A helix has already spent most of its backbone hydrogen bonds on itself, so it must meet a surface of strands and loops largely with side chains. That was the problem posed by this site on the Chloroflexota 16S rRNA (guanine(966)-N(2))-methyltransferase RsmD, where hydrophobic residues lay among acidic and basic ones, and any polar group taken out of water would need a new partner.

The target sequence was: MPLRVIAGSARGVRLQTPRGSATRPTSARLRESLFGMLEAADADLSSVLDLYAGSGALGIEALSRGAGRCVFVESSRRVCRVLRDNLERAGMSDRGEVVSGRIGRWRAHEDDRFTLVLADPPYDDGGAWRAIERAIEGAIAPGALIAVEHAARNQAPAALGGCAVWRRRRQGDGAIAAYRCLVSREEAEEPQP

The starting design, a helical minibinder of 63 residues, was: DIPQFRQDIEALKSVISATKDKIMALIAAGDPALRKELRREKASLIAEQAGLANVQEELREAQ

This is the structural model for those sequences.
């Protein structure tokens, strides 16, 4: 099935998938369910991070739906080139930044203040949860959402990176766990017993 | 999914307890070098408590 942007300003644009990639793209149904959930929550799309970006389908979907910017992190230089081409196809190159980096070593800068984090790690990567936590430590905005795709057969943790599970969705063999990060930095500065 | 909500409630209670213990240890240490970590743990606690309340409401509505 061709990979296409589902909604927004780039609706219908076909995205290329990297040849020989072991990474499974999120199904169109699961992507639609994710973005429907984000819309229902009135999610802030101002600053998006797409971890394990692959072809960029998640982050490009967010940009098409009005995200202000998106940083895409992908470890393969070859896949990064496909991703940059997809940004160009979607007309989103001016709002997308592609970073070649390993999710486990790459870290967001605390000034990034991401309002939405999207991640689609390989289903067999049990270390992905910790790698995501390390990548975003100190770099998420108050009220941010984190959405991670995982295999439906596996249990996503109830907390991630100091954020608590807020919603879960399942579609076939895939699932999404979404987390809320509710506090401002100022509220966290005062000691409480 | 009632079983999932119950599982999340128990997991969040455990996470909250661990976060509280960590906060208490950081306060007792009183080390200015750890102030960022203390702020992050306090932010985590607030989010975890709010998450627990959310899942408890989901469970109540599902019954």
């Amino acid at each position: 099935m061709p990979l296409r942007v589902i909604a927004g300003s780039a609706r219908g644009v076909r995205l290329q998938t990297p040849r020989g990639s072991a990474t499974r793209p999120t199904s169109a149904r699961l992507r639609e369910s994710l973005f429907g959930m984000l819309e229902a929550a009135d999610a802030d799309l101002s600053s998006v991070l797409d971890l394990y970006a692959g072809s960029g389908a998640l982050g490009i979907e967010a940009l098409s739906r009005g995200a202000g910017r998106c940083v895409f992190v992908e470890s393969s230089r070859r896949v990064c080139r496909v991703l940059r081409d997809n940004l160009e196809r979607a007309g989103m190159s001016d709002r997308g930044e592609v970073v070649s980096g390993r999710i486990g070593r790459w870290r967001a800068h605390e000034d990034d203040r991401f309002t939405l984090v999207l991640a689609d790690p390989p289903y067999d990567d049990g270390g992905a949860w910790r790698a995501i936590e390390r990548a975003i430590e100190g770099a998420i905005a108050p009220g941010a959402l984190i959405a991670v795709e995982h295999a439906a057969r596996n249990q996503a943790p109830a907390a991630l990176g100091g954020c608590a599970v807020w919603r879960r969705r399942r579609q076939g063999d895939g699932a999404i766990a979404a987390y809320r990060c509710l506090v401002s930095r100022e509220e966290a500065e005062e000691p409480q017993p | 999914d009632i079983p999932q909500f119950r599982q999340d409630i128990e997991a969040l209670k455990s996470v909250i307890s661990a976060t509280k213990d960590k906060i208490m240890a950081l306060i007792a240490a009183g080390d200015p070098a750890l102030r960022k970590e203390l702020r992050r743990e306090k932010a985590s606690l607030i989010a975890e408590q709010a998450g627990l309340a959310n899942v408890q409401e989901e469970l109540r509505e599902a019954q």

All structures were predicted, and every statement about binding was inferred from them without any measurement. Each variant carried one substitution in the binder and was compared with the parent sequence, meaning the best design up to that point.

With A47E, in helix 2, binding to the target was predicted to be compromised. The alanine had only grazed the target, whereas the glutamate lay against target G162, C163 and C181 and hydrogen-bonded to the backbone of L182 and V183. Other contacts came and went, and among the losses was the bond from binder N54 to the backbone of target W166. The cost of partly burying a charge may have outweighed the added contacts, and the substitution was dropped.

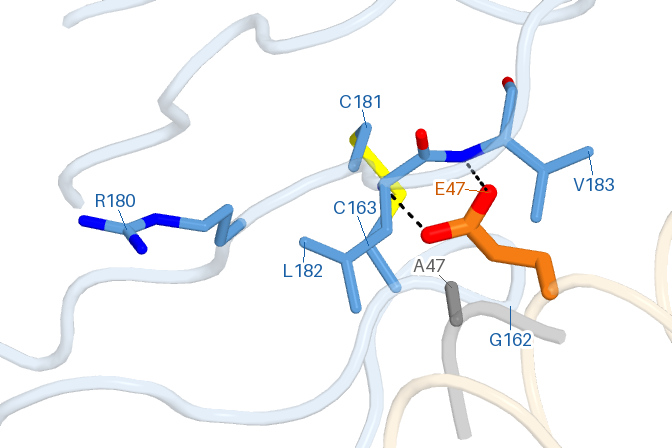
A47E is shown with the old side chain in gray, the new one in orange, and target residues including G162, L182 and V183 in blue. Each close-up shows one of several predicted models, with close polar atoms joined by dashes; a bond that most other predictions lack is treated as absent in the text.

E48R, at the next position, likely disfavored complex formation. The glutamate had brushed target A164, and the arginine instead made a hydrogen bond to the backbone of target G161, while binder S44 lost its packing against target G162. The new bond perhaps did not repay that loss and the cost of immobilizing a long, flexible side chain.

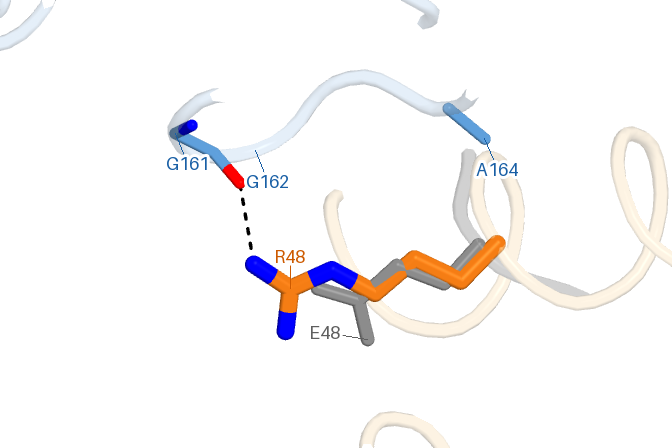
E48R is shown beside target G161, G162 and A164.

The variant carrying E58Q, near the end of helix 2, was predicted to outperform the parent sequence in binding. The glutamate's salt bridge with target R167 gave way to a hydrogen bond from glutamine to the backbone of target W166, in a strand. Binder N54 also gained a hydrogen bond to R167, and binder I46 settled against target L182. An amide can donate as well as accept hydrogen bonds, which probably suited this strand better than a carboxylate did. E58Q was carried forward.

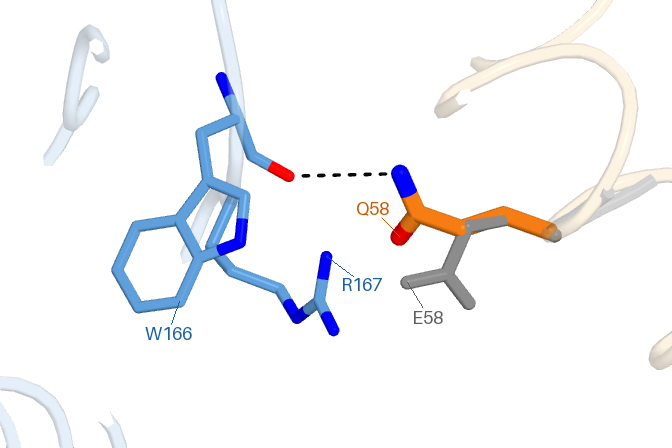
E58Q is shown with target W166 and R167.

The predicted effect of E48Y was stronger binding. Where the glutamate had scarcely reached the target, the tyrosine packed against target loop residues A159, G162 and C163 and hydrogen-bonded to the G162 backbone, although binder A43 lost contact with target L182. Arginine had also found a backbone partner from this position, so the difference plausibly came from the rigid ring, which can lie close against a loop of small residues. E48Y joined the parent sequence.

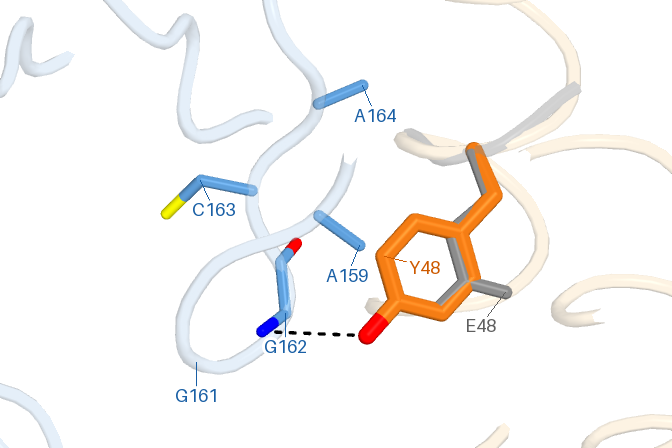
E48Y is shown alongside target A159, G161, G162, C163 and A164.

With R39I, earlier in helix 2, binding was expected to be essentially untouched. Neither side chain held a lasting contact with the target, so the change from charged to hydrophobic apparently had little to act on. Binder A47 lost its packing against target L182 without evident cost, and R39 stayed.

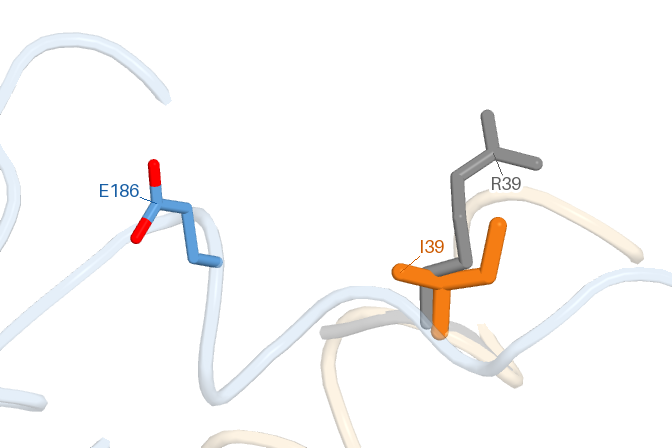
R39I is shown with target E186.

A47N likely favored complex formation. In this parent sequence the alanine rested against target L182, whereas the asparagine hydrogen-bonded to the backbone of target G162, L182 and V183 and packed against C181, linking separate stretches of the chain. Binder R40, A43 and S44 also engaged target R185. In exchange, binder D8 and V15 lost their packing against target A158 and A159, respectively, and binder K36 lost a salt bridge with target E110.

Glutamate at this position had reached much the same backbone with the opposite result. A short, neutral amide is cheaper to remove from water and can donate to carbonyl oxygens, which may explain the contrast, though the two substitutions were made in different parent sequences. A47N was kept.

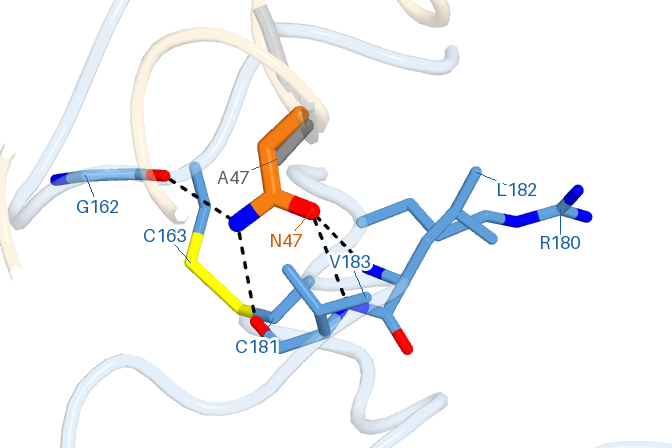
A47N is shown among target G162, C163, C181, L182 and V183.

With D8A, in helix 1, binding was predicted to suffer. The aspartate had packed against target V165 and formed a salt bridge with R168, and the alanine only skimmed these strand residues. Binder Q4 also lost contact with R168, suggesting that the charge pair helped hold this part of the helix against the target. The parent sequence kept D8.

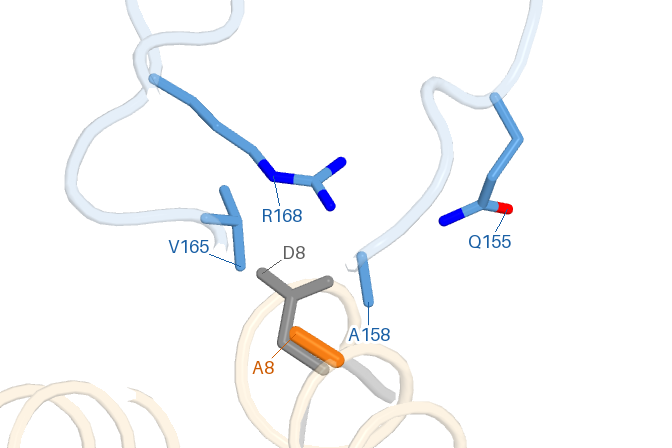
D8A is shown with target Q155, A158, V165 and R168.

The variant carrying R40A, in helix 2, roughly matched the parent sequence in predicted binding. The salt bridge with target E137 disappeared, but the alanine still packed against target R185 and hydrogen-bonded to it through its own backbone. Either the bridge was worth little, as is common for charge pairs exposed to water, or the new bond made up for it. With no clear gain, the substitution was not adopted.

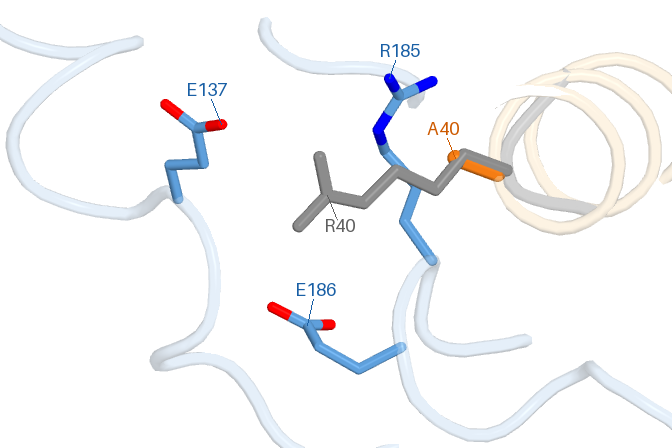
R40A is shown beside target E137, R185 and E186.

The computed effect of S44H, one turn farther along, was neither stronger nor weaker binding. The serine's hydrogen bond to target R185 was replaced by packing of the histidine against target G162, and binder R40 slipped off R185. Gain and loss seemed to cancel, so serine remained.

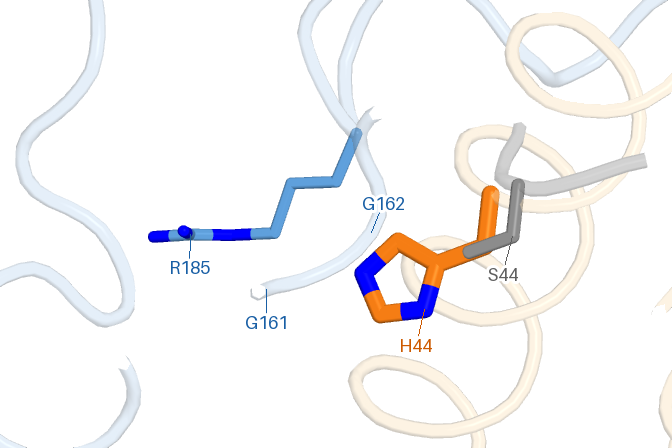
S44H is shown with target G161, G162 and R185.

With E41K, also in helix 2, binding was predicted to stay about the same. The glutamate had only a glancing contact with target R185, and the lysine found no regular partner. Binder R40 lost its salt bridge with target E137, and binder S44 its hydrogen bond to R185, a further hint that neither link was essential. The charge reversal was not kept.

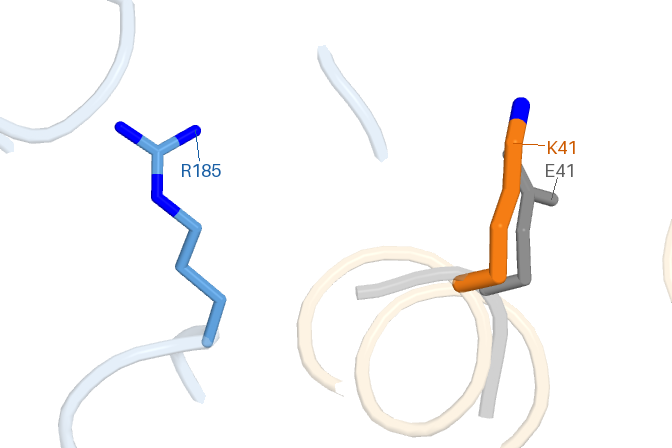
E41K is shown with target R185.

R39V likely left complex formation unaffected. In the parent sequence that now included A47N, binder R39 lay against target E189 and E190 and formed a salt bridge with E189. The valine gave these up and touched target A188 instead. This acidic stretch near the end of the target chain may have been too mobile to reward charge pairing, and the parent sequence stood.

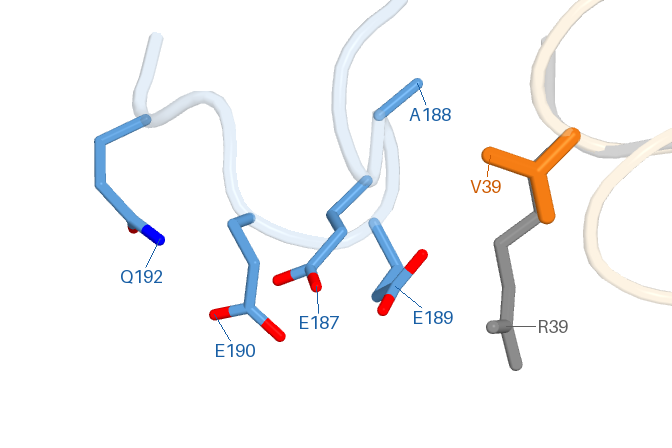
R39V is shown alongside target E187, A188, E189 and E190.

The variant carrying E41W was predicted to bind about as well as the parent sequence. The glutamate's marginal contact with target R185 was lost, and the tryptophan made no persistent contact of its own. A large ring generally needs a surface to cover, and this position apparently offered none. E41 was retained.

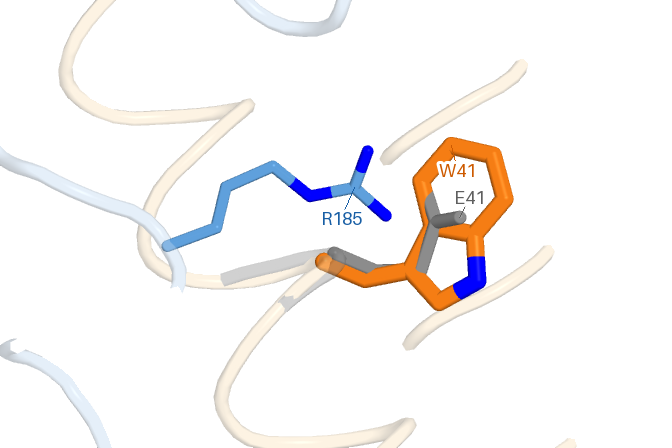
E41W is shown with target R185.

The predicted effect of D8L was weaker binding. The leucine packed against target A158, V165 and R168 but could not reproduce the aspartate's salt bridge with R168. Binder Q4 again lost contact with R168, and binder Q58 no longer rested against target R167. Since a small and a larger nonpolar residue both fell short, the negative charge was probably what mattered, and aspartate stayed.

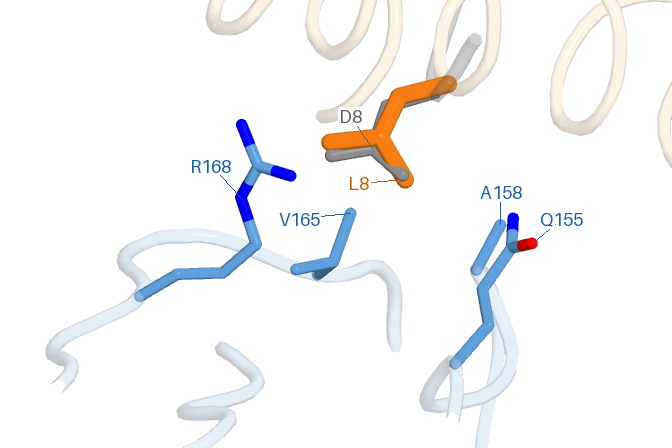
D8L is shown among target Q155, A158, V165 and R168.

With R35K, early in helix 2, binding was expected to be much as before. The substitution preserved the positive charge, and neither residue engaged the target consistently, so the parent sequence did not change.

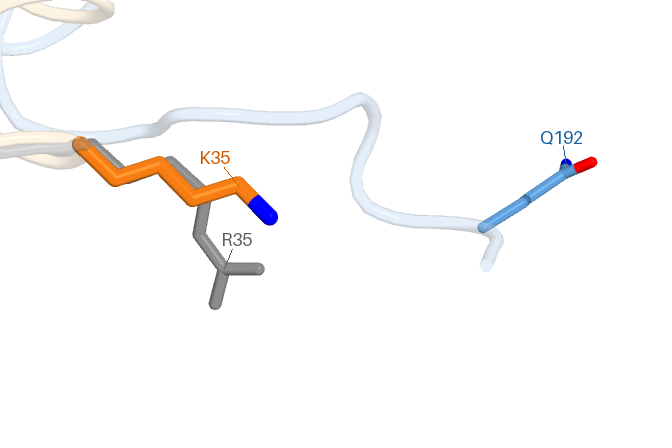
R35K is shown with target Q192.

R39L likely made little difference to complex formation. The leucine still lay against target E189 but lacked the arginine's salt bridge to it and its contact with E190. As with valine, removing the charge appeared to cost little, and the hydrophobic replacement offered no advantage worth keeping.

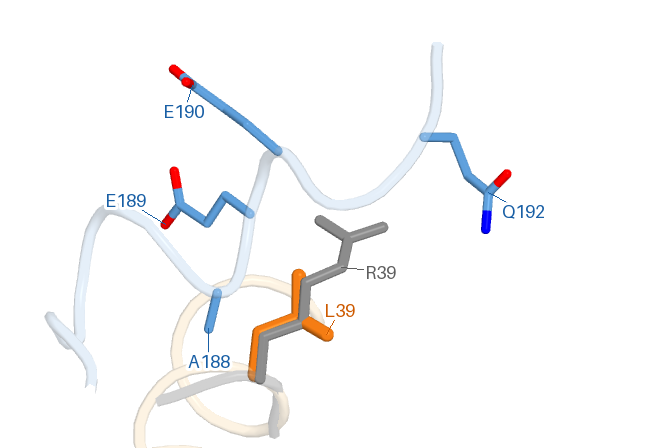
R39L is shown beside target A188, E189, E190 and Q192.

The variant carrying R35S came out level with the parent sequence in modelled binding. Serine, like arginine, had no stable contact with the target, which suggested that neither length nor charge mattered much here. R35 remained.

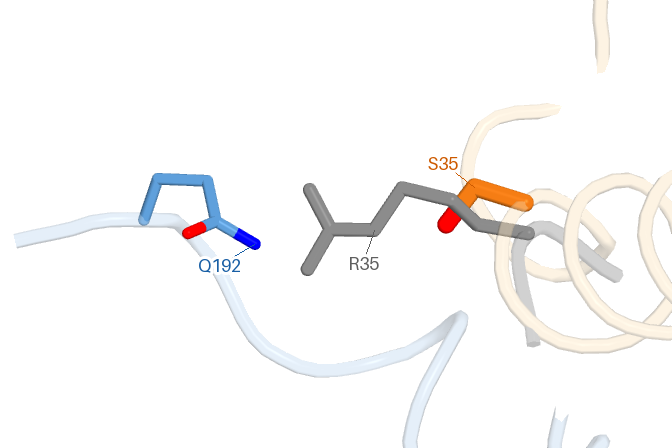
R35S is shown with target Q192.

The expected effect of R39K was no appreciable change in binding. The lysine formed a salt bridge with target E190 in place of the arginine's bridge with E189. Keeping the charge thus fared much like removing it, consistent with a tolerant position at the rim of the interface, and the substitution was left out.

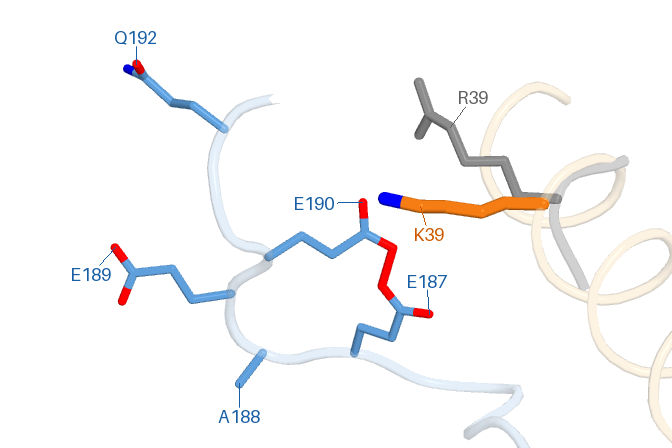
R39K is shown alongside target E187, A188, E189 and E190.

The best design overall combined E58Q, E48Y and A47N. It was predicted to bind far better than the starting design, and its interface was modelled with confidence.

Its sequence was: DIPQFRQDIEALKSVISATKDKIMALIAAGDPALRKELRREKASLINYQAGLANVQEQLREAQ

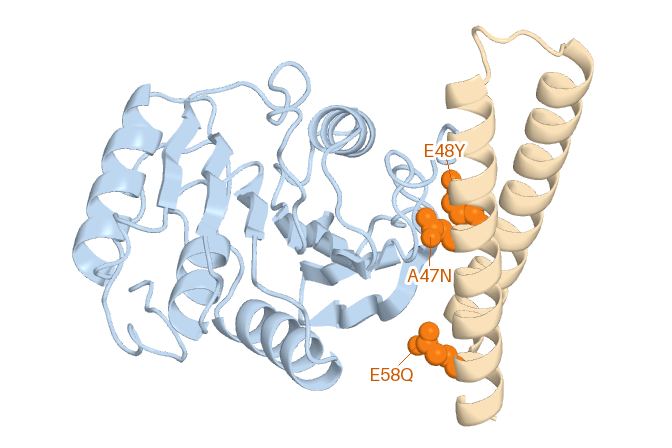
The whole final complex is shown with the target in pale blue, the binder in pale orange, and the side chains introduced by A47N, E48Y and E58Q as orange spheres.

The predictions favored a binder that met the target's backbone with neutral, hydrogen-bonding side chains along helix 2. That meant a short amide at binder position 47 for target G162, L182 and V183, a tyrosine at 48 to cover the loop from target A159 to C163, and an amide at 58 for the backbone of target W166. Binder N54 shared that strand contact, though it was never varied. The clear place for a charge was binder position 8 in helix 1, where aspartate paired with target R168.

The predictions disfavored nonpolar replacements for that aspartate, as well as the charged residues tried at binder positions 47, 48 and 58, even when these made hydrogen bonds or salt bridges. Binder positions 35, 39, 40, 41 and 44 tolerated every substitution tried, but none brought an expected gain in binding.